Tuning a minibinder against an SMP-30 family protein

The target was an SMP-30/gluconolactonase/LRE family protein from Planctomycetota, possibly a single domain of it: MPNGLTLWPDGGTLVVADWEHPALQTFRVEADGGLKFQDRYYGPVQIPAGQDKPGSDGMTVDDIGRLFVATHAGLQMFDPTGRPCGAITKPQTKFLSNVKFGGPDFDTVYVTSSDRIYKRKLKTKGTPHFLRAAVAATK

The starting binder was a helical protein of 64 residues: MTEEEYNAKFATNLVEIFGDDMTFERLEKQYRVLFPEYIKSLSEEEIDKILKEIWDFVEAIRSN

Here is the predicted structure of the unmutated complex.
């Protein structure tokens, strides 16, 4: 069940999460907006012990292209070459649903979990929405 | 890529994401979440050795 999606900072690659499957799918975004070259670029999302599905949902990227994925195992991160590069484990048993960068310096990650919104300031920054729109429009 | 090069790259990403908020305890928790299949075949001593190597890189990168 495809659920979340995001674009690489340059808008050239679409990433699609599947709530039921650990594999993240990538597609090349063509100049006409078509999608080609489906691949499993990233290593699989990890499924926590006692679960049978990753619960992969909302995604975002930082300004160098690290992917952040909200999952049943917390926030899982992949570097630009598709390898796992970090995680934020949650102190509660509730699942994460979405993740976005924001704040005045765009270095604060906001995460939704059921009835709460959590935030954490990081040393990395997100890609502002208007820059992603501008990059996508430069086909 | 050698294991040492991989661990150095992993440490670089952690420092770039978390900076000084990174601790050995957080490194261990993240590593066990991210690489459960890899560590199934390893003893706790082998896992600790890998974590210490990554942590040494984290400390070296932060001091530069």

The site spanned strands and loops of the target. It combined nonpolar side chains (M77, I88, L122), a run of small residues (P84 to A87) and several positive charges (R66, R83, R120, K123). All structures and changes in binding here were predicted, and none was measured.

Round 1 tried G19Y, at a binder loop glycine that grazed the target's K123. The swap was predicted to impair binding severely. No reliable pose emerged, perhaps because the loop needed glycine's backbone freedom.

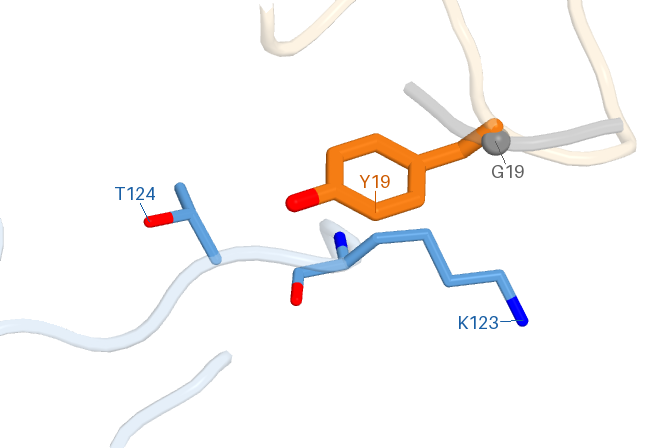
G19Y overlaid on the earlier pose near K123 and T124, with the old residue gray, the new one orange and target residues blue. These views use one predicted model apiece and draw its polar contacts as dashes; the discussion ignores those that don't recur across predictions.

Round 2 combined V15W+E16Y+L34Q. V15 had brushed target K123, E16 had formed a salt bridge with target R66, and L34 had rested on the target's P84, G86 and A87. Predicted binding fell sharply, and the binder could not be placed with confidence. Removing a charge pair or making a nonpolar contact polar could each have hurt.

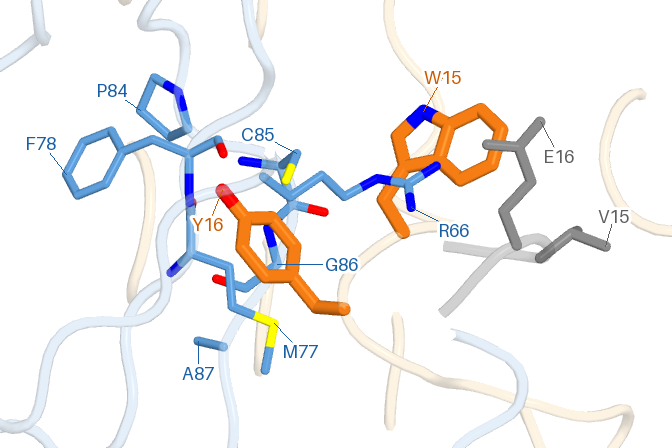
E16Y and V15W on the earlier pose, with target residues including R66, M77 and C85.

Round 3 tested V15D alone, at the valine that skimmed target K123. It was predicted to impair binding greatly and left the pose uncertain. So faint a contact did not explain the loss, though aspartate's poor fit in helices may have mattered.

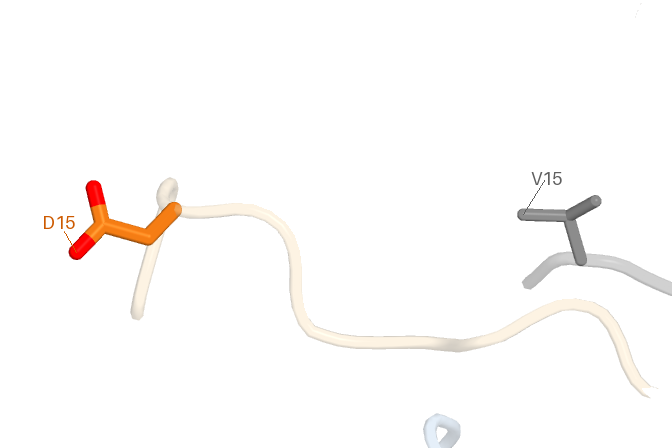
V15D on the earlier pose, with no target residue close enough to draw.

In round 4, Y6I+N13T replaced a tyrosine lying against target R83 and an asparagine that hydrogen-bonded to target R66 and touched target C85. Modelled binding was far worse, with no dependable pose. Threonine may have been too short to keep the hydrogen bond, but neither swap was tested alone.

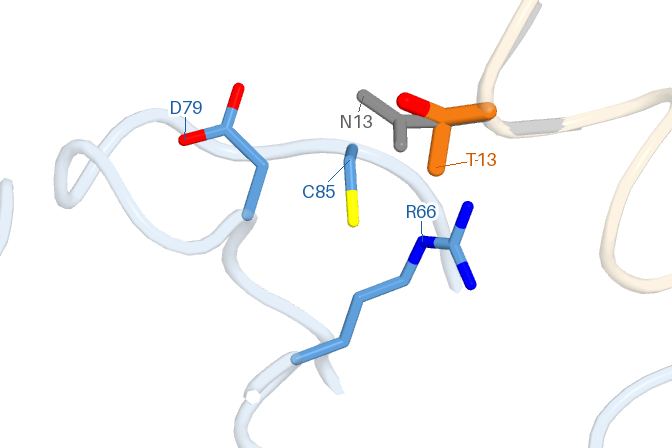
N13T on the earlier pose, beside target R66, D79 and C85.

Round 5 made E16S+F18L, changing the partner of target R66 and a ring nestled among the target's M77, I88, R120 and L122. The pair was predicted to impair binding heavily. No trustworthy complex resulted, plausibly because both a charge and some nonpolar bulk were gone.

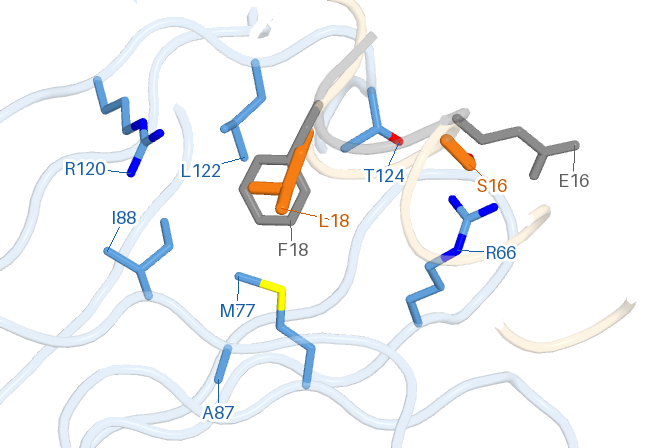
F18L and E16S on the earlier pose, with target residues including R66, I88 and L122.

Round 6 tried Y6P, again at the tyrosine against target R83. Predicted binding stayed about level. The binder took a different pose, with its P6 on target M1, so this said little about the original contact. The starting design remained the best so far.

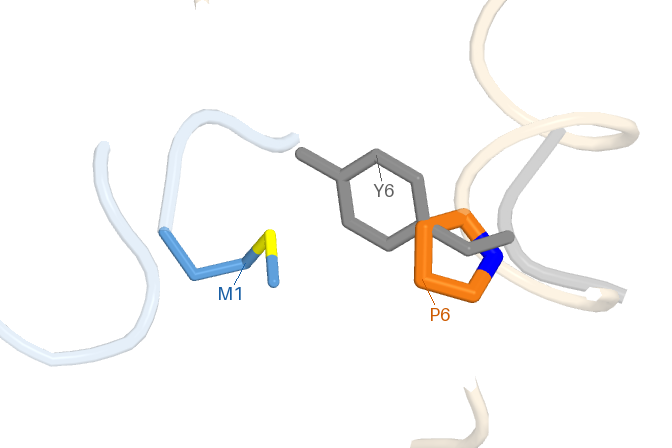
Y6P near target M1, with the old binder overlaid on the new pose.

Round 7 introduced E4R+K9M. E4 had no lasting contact, while K9 sat near the target's R83, positive beside positive. The pair was predicted to improve binding greatly and became the best design so far. R4 had no stable partner either, and M9 just brushed target D79 and R83. Relief of charge repulsion was the likeliest reason, although the swaps were not separated.

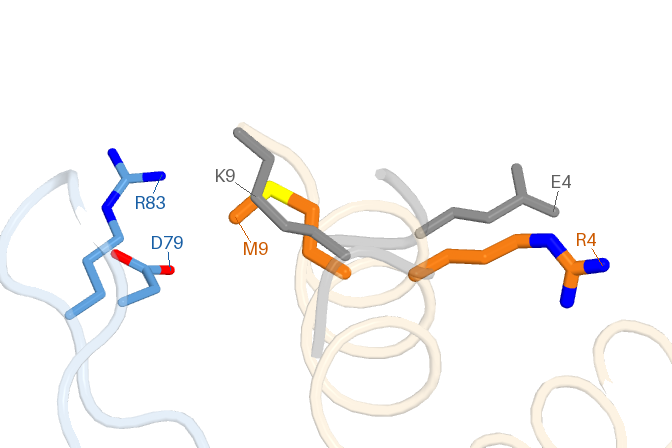
K9M and E4R, with target D79 and R83.

Round 8 added Y6L+R26Q+L34V. Y6 had touched target R83 and hydrogen-bonded to the backbone of target P84, R26 had faced the like charge of target R120, and L34 had covered target P84, G86 and A87. The set was predicted to impair binding severely, despite a new hydrogen bond from binder N13 to target D79. L6 kept only the R83 contact, Q26 had no regular partner, and both V34 and binder Q30 stopped packing against A87. Valine may have been too short there.

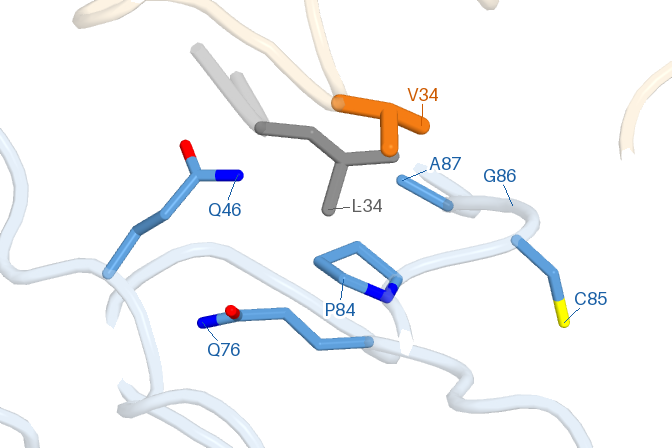
L34V beside target Q46, Q76 and P84 to A87.

Round 9 tried V33L, where valine only just reached the target's Q46, A73 and A87. This was predicted to improve binding and was carried forward. L33 settled against A73, suggesting that the longer side chain closed a small gap.

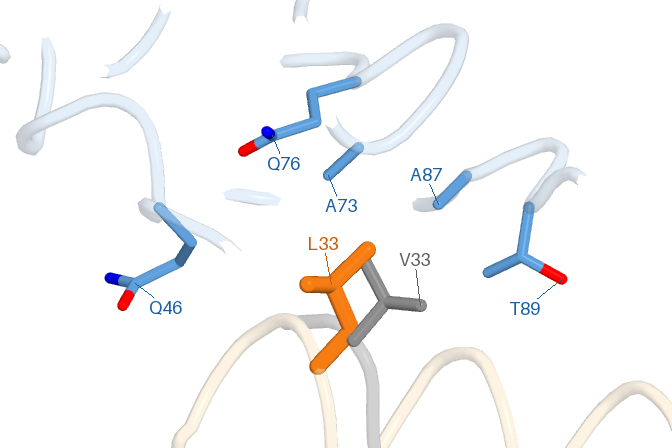
V33L among target Q46, A73, Q76, A87 and T89.

Round 10 made M9L+E16V. M9 had skimmed target D79 and R83, while E16 held its salt bridge and a backbone hydrogen bond to target T124. Computed binding dropped steeply. L9 lost touch, V16 met target R66 without a charge to offer, and binder F18 came off target M77 and L122. The missing salt bridge was a likely contributor.

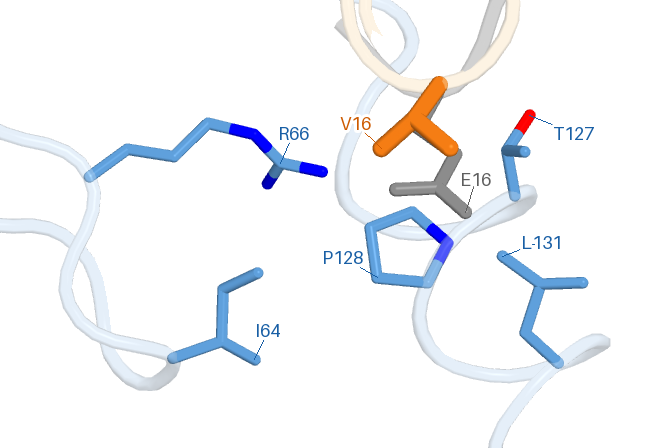
E16V with target residues including I64 and R66.

Round 11 combined L14M+F18L+G19N. L14 had grazed target C85 and G86, F18 had filled its largely nonpolar patch, and G19 had brushed target K123. Together they were predicted to impair binding greatly. M14 gained packing against target G86, as did binder I17 against target F68, but L18 kept only target I88, and binder E16 and L34 lost some packing. The smaller side chain at 18 or the loss of glycine could have been responsible.

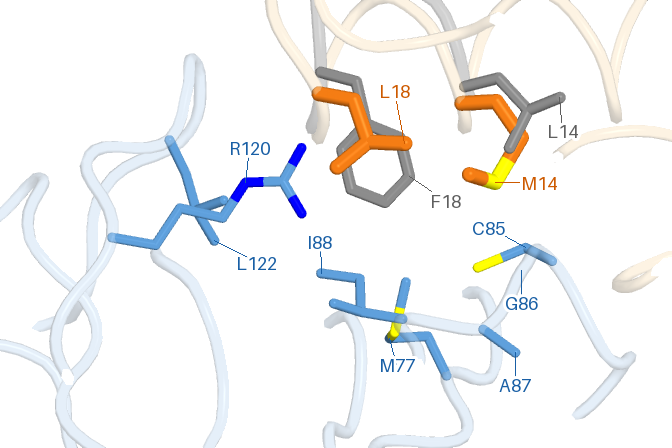
F18L and L14M, with target residues including M77, G86, I88 and L122.

Round 12 tried Y6R+R26D+E59Q. Y6 had contacted target R83 and P84, R26 still lay near target R120, and E59 had no consistent contact. The trio was predicted to improve binding and became the best design so far. None of the new side chains held a contact, but binder D21 gained a backbone hydrogen bond to R120, while binder E16 lost packing against target R66 and kept the salt bridge. Reversing the charge near R120 may have helped, though no swap was isolated.

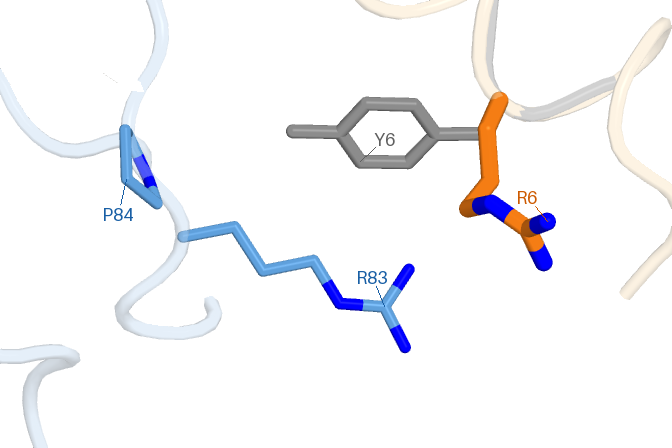
Y6R beside target R83 and P84.

Round 13 made E28D+Q30I+R62L. Only Q30 had engaged the target, lying against its A87 and hydrogen-bonding to that residue's backbone. Predicted binding was far weaker, with no convincing pose. The lost hydrogen bond was the obvious suspect.

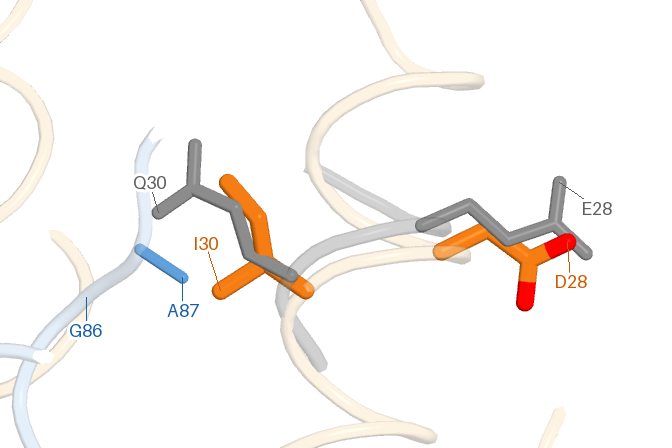
Q30I and E28D on the earlier pose, near target G86 and A87.

In round 14, L14E+L33G replaced one leucine that skimmed target C85 and G86 and another that leaned on target Q46 and A73. This was predicted to impair binding severely, and the placement became unreliable. Glycine offers no side chain and destabilizes helices, while a charge at 14 may have disturbed nonpolar packing.

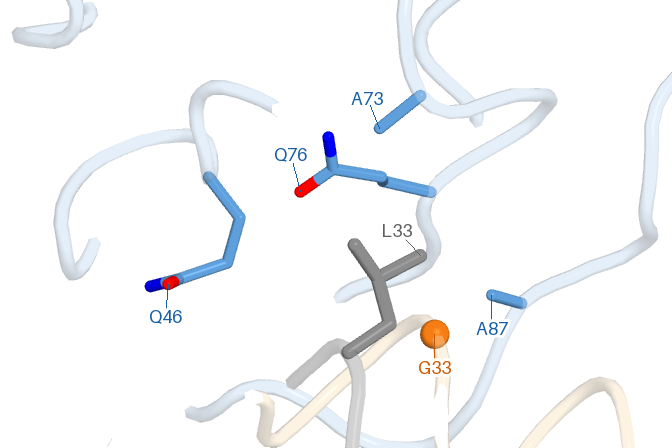
L33G on the earlier pose, with target Q46, A73, Q76 and A87.

Round 15 isolated Q30I, at the glutamine bonded to target A87. That alone was predicted to impair binding greatly. The pose shifted, I30 found no stable contact, and binder I17, L33 and L34 each lost some packing. Isoleucine's side chain cannot hydrogen-bond, so the glutamine had probably helped hold the binder in register.

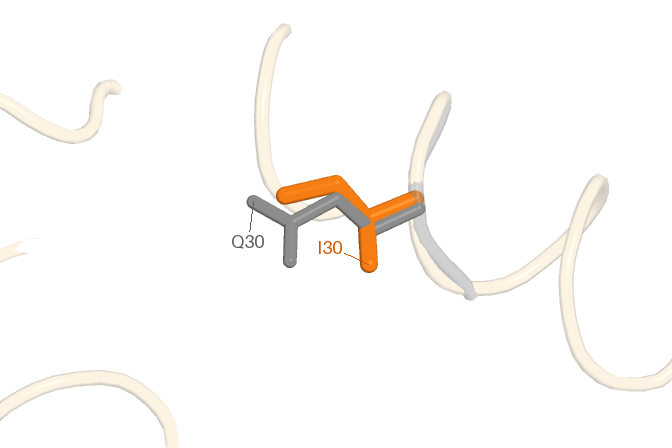
Q30I, with the old binder overlaid on the new pose and no target residue in range.

Round 16 paired E3Q+R62L, at two binder positions without persistent target contacts. They were predicted to impair binding. Neither new residue engaged the target, but binder L33 reached target Q76 and binder R6 came near target R83. That repulsion might have contributed, though the contacts gave no clear explanation.

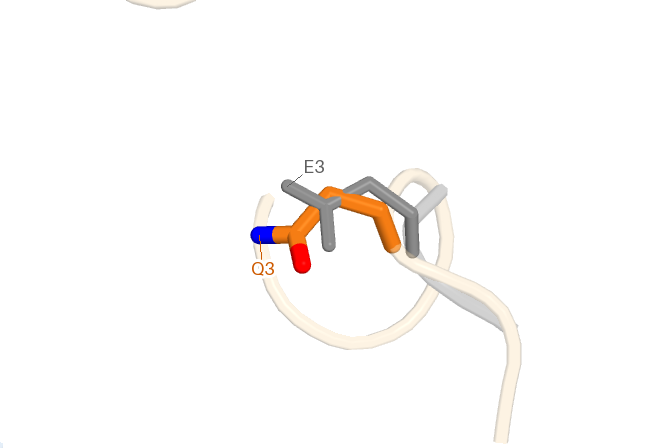
E3Q, with no target residue close enough to draw.

Round 17 tried Q30I+E37Q+R62L, where only Q30 had a steady partner, target A87. Modelled binding suffered badly, and no pose was credible. Q30I had been enough for a large loss by itself, and the other swaps did not rescue it.

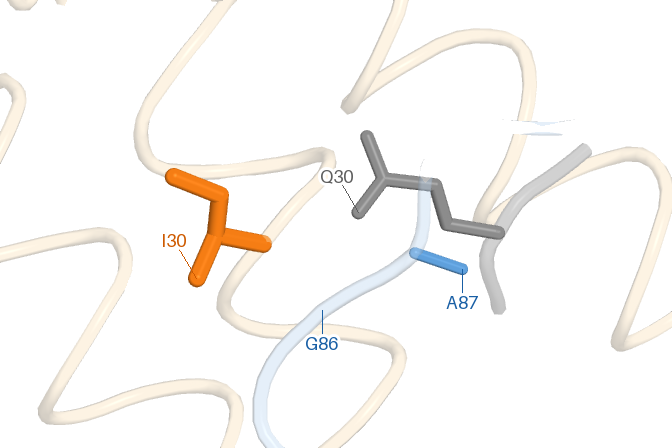
Q30I on the earlier pose, beside target G86 and A87.

Round 18 tested E16Y, at the glutamate paired with target R66 and backbone-bonded to target T124. The swap was predicted to impair binding severely and left the complex unresolved. A bulky neutral ring apparently could not stand in for the negative charge.

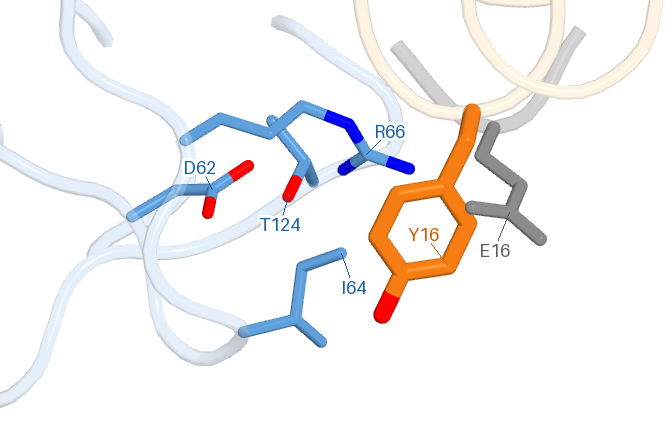
E16Y on the earlier pose, with target D62, I64, R66 and T124.

The best design overall came from round 12, carried E4R+Y6R+K9M+R26D+V33L+E59Q, and was predicted to bind far better than the start: MTERERNAMFATNLVEIFGDDMTFEDLEKQYRLLFPEYIKSLSEEEIDKILKEIWDFVQAIRSN

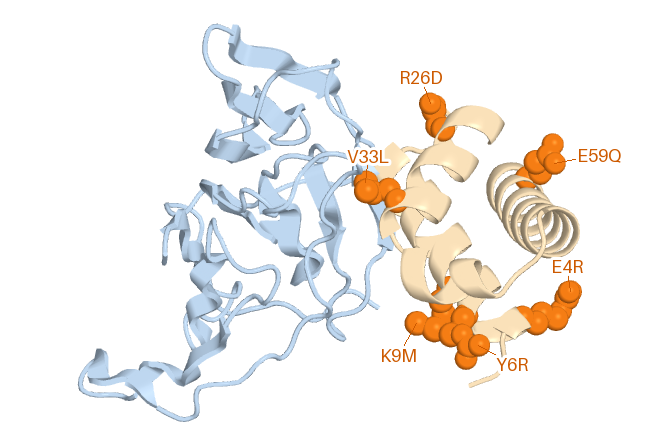
The final complex, with the target pale blue, the binder pale orange and the changed side chains as orange spheres.

The predictions favored a binder with nonpolar packing held in place by a few polar links. On the first helix, F10 lay on target C85, while I17 and the large ring of F18 together covered target M77, I88 and L122. Leucines at binder positions 33 and 34 reached target A73 and the small residues from P84 to A87, with binder F35 and P36 extending the contact. The polar links ran from binder N13 and the acidic E16 to target R66, from the acidic D21 to target R120, and from the amide of Q30 to the backbone of target A87.

The predictions also favored designs without positive charges at binder positions 9 and 26, near target arginines, though that evidence came from combined swaps. The clearest things to avoid were tyrosine in place of E16 or G19, isoleucine in place of Q30, and aspartate at 15. Smaller side chains at 18, 33 and 34 also fared poorly, but were only tried alongside other changes.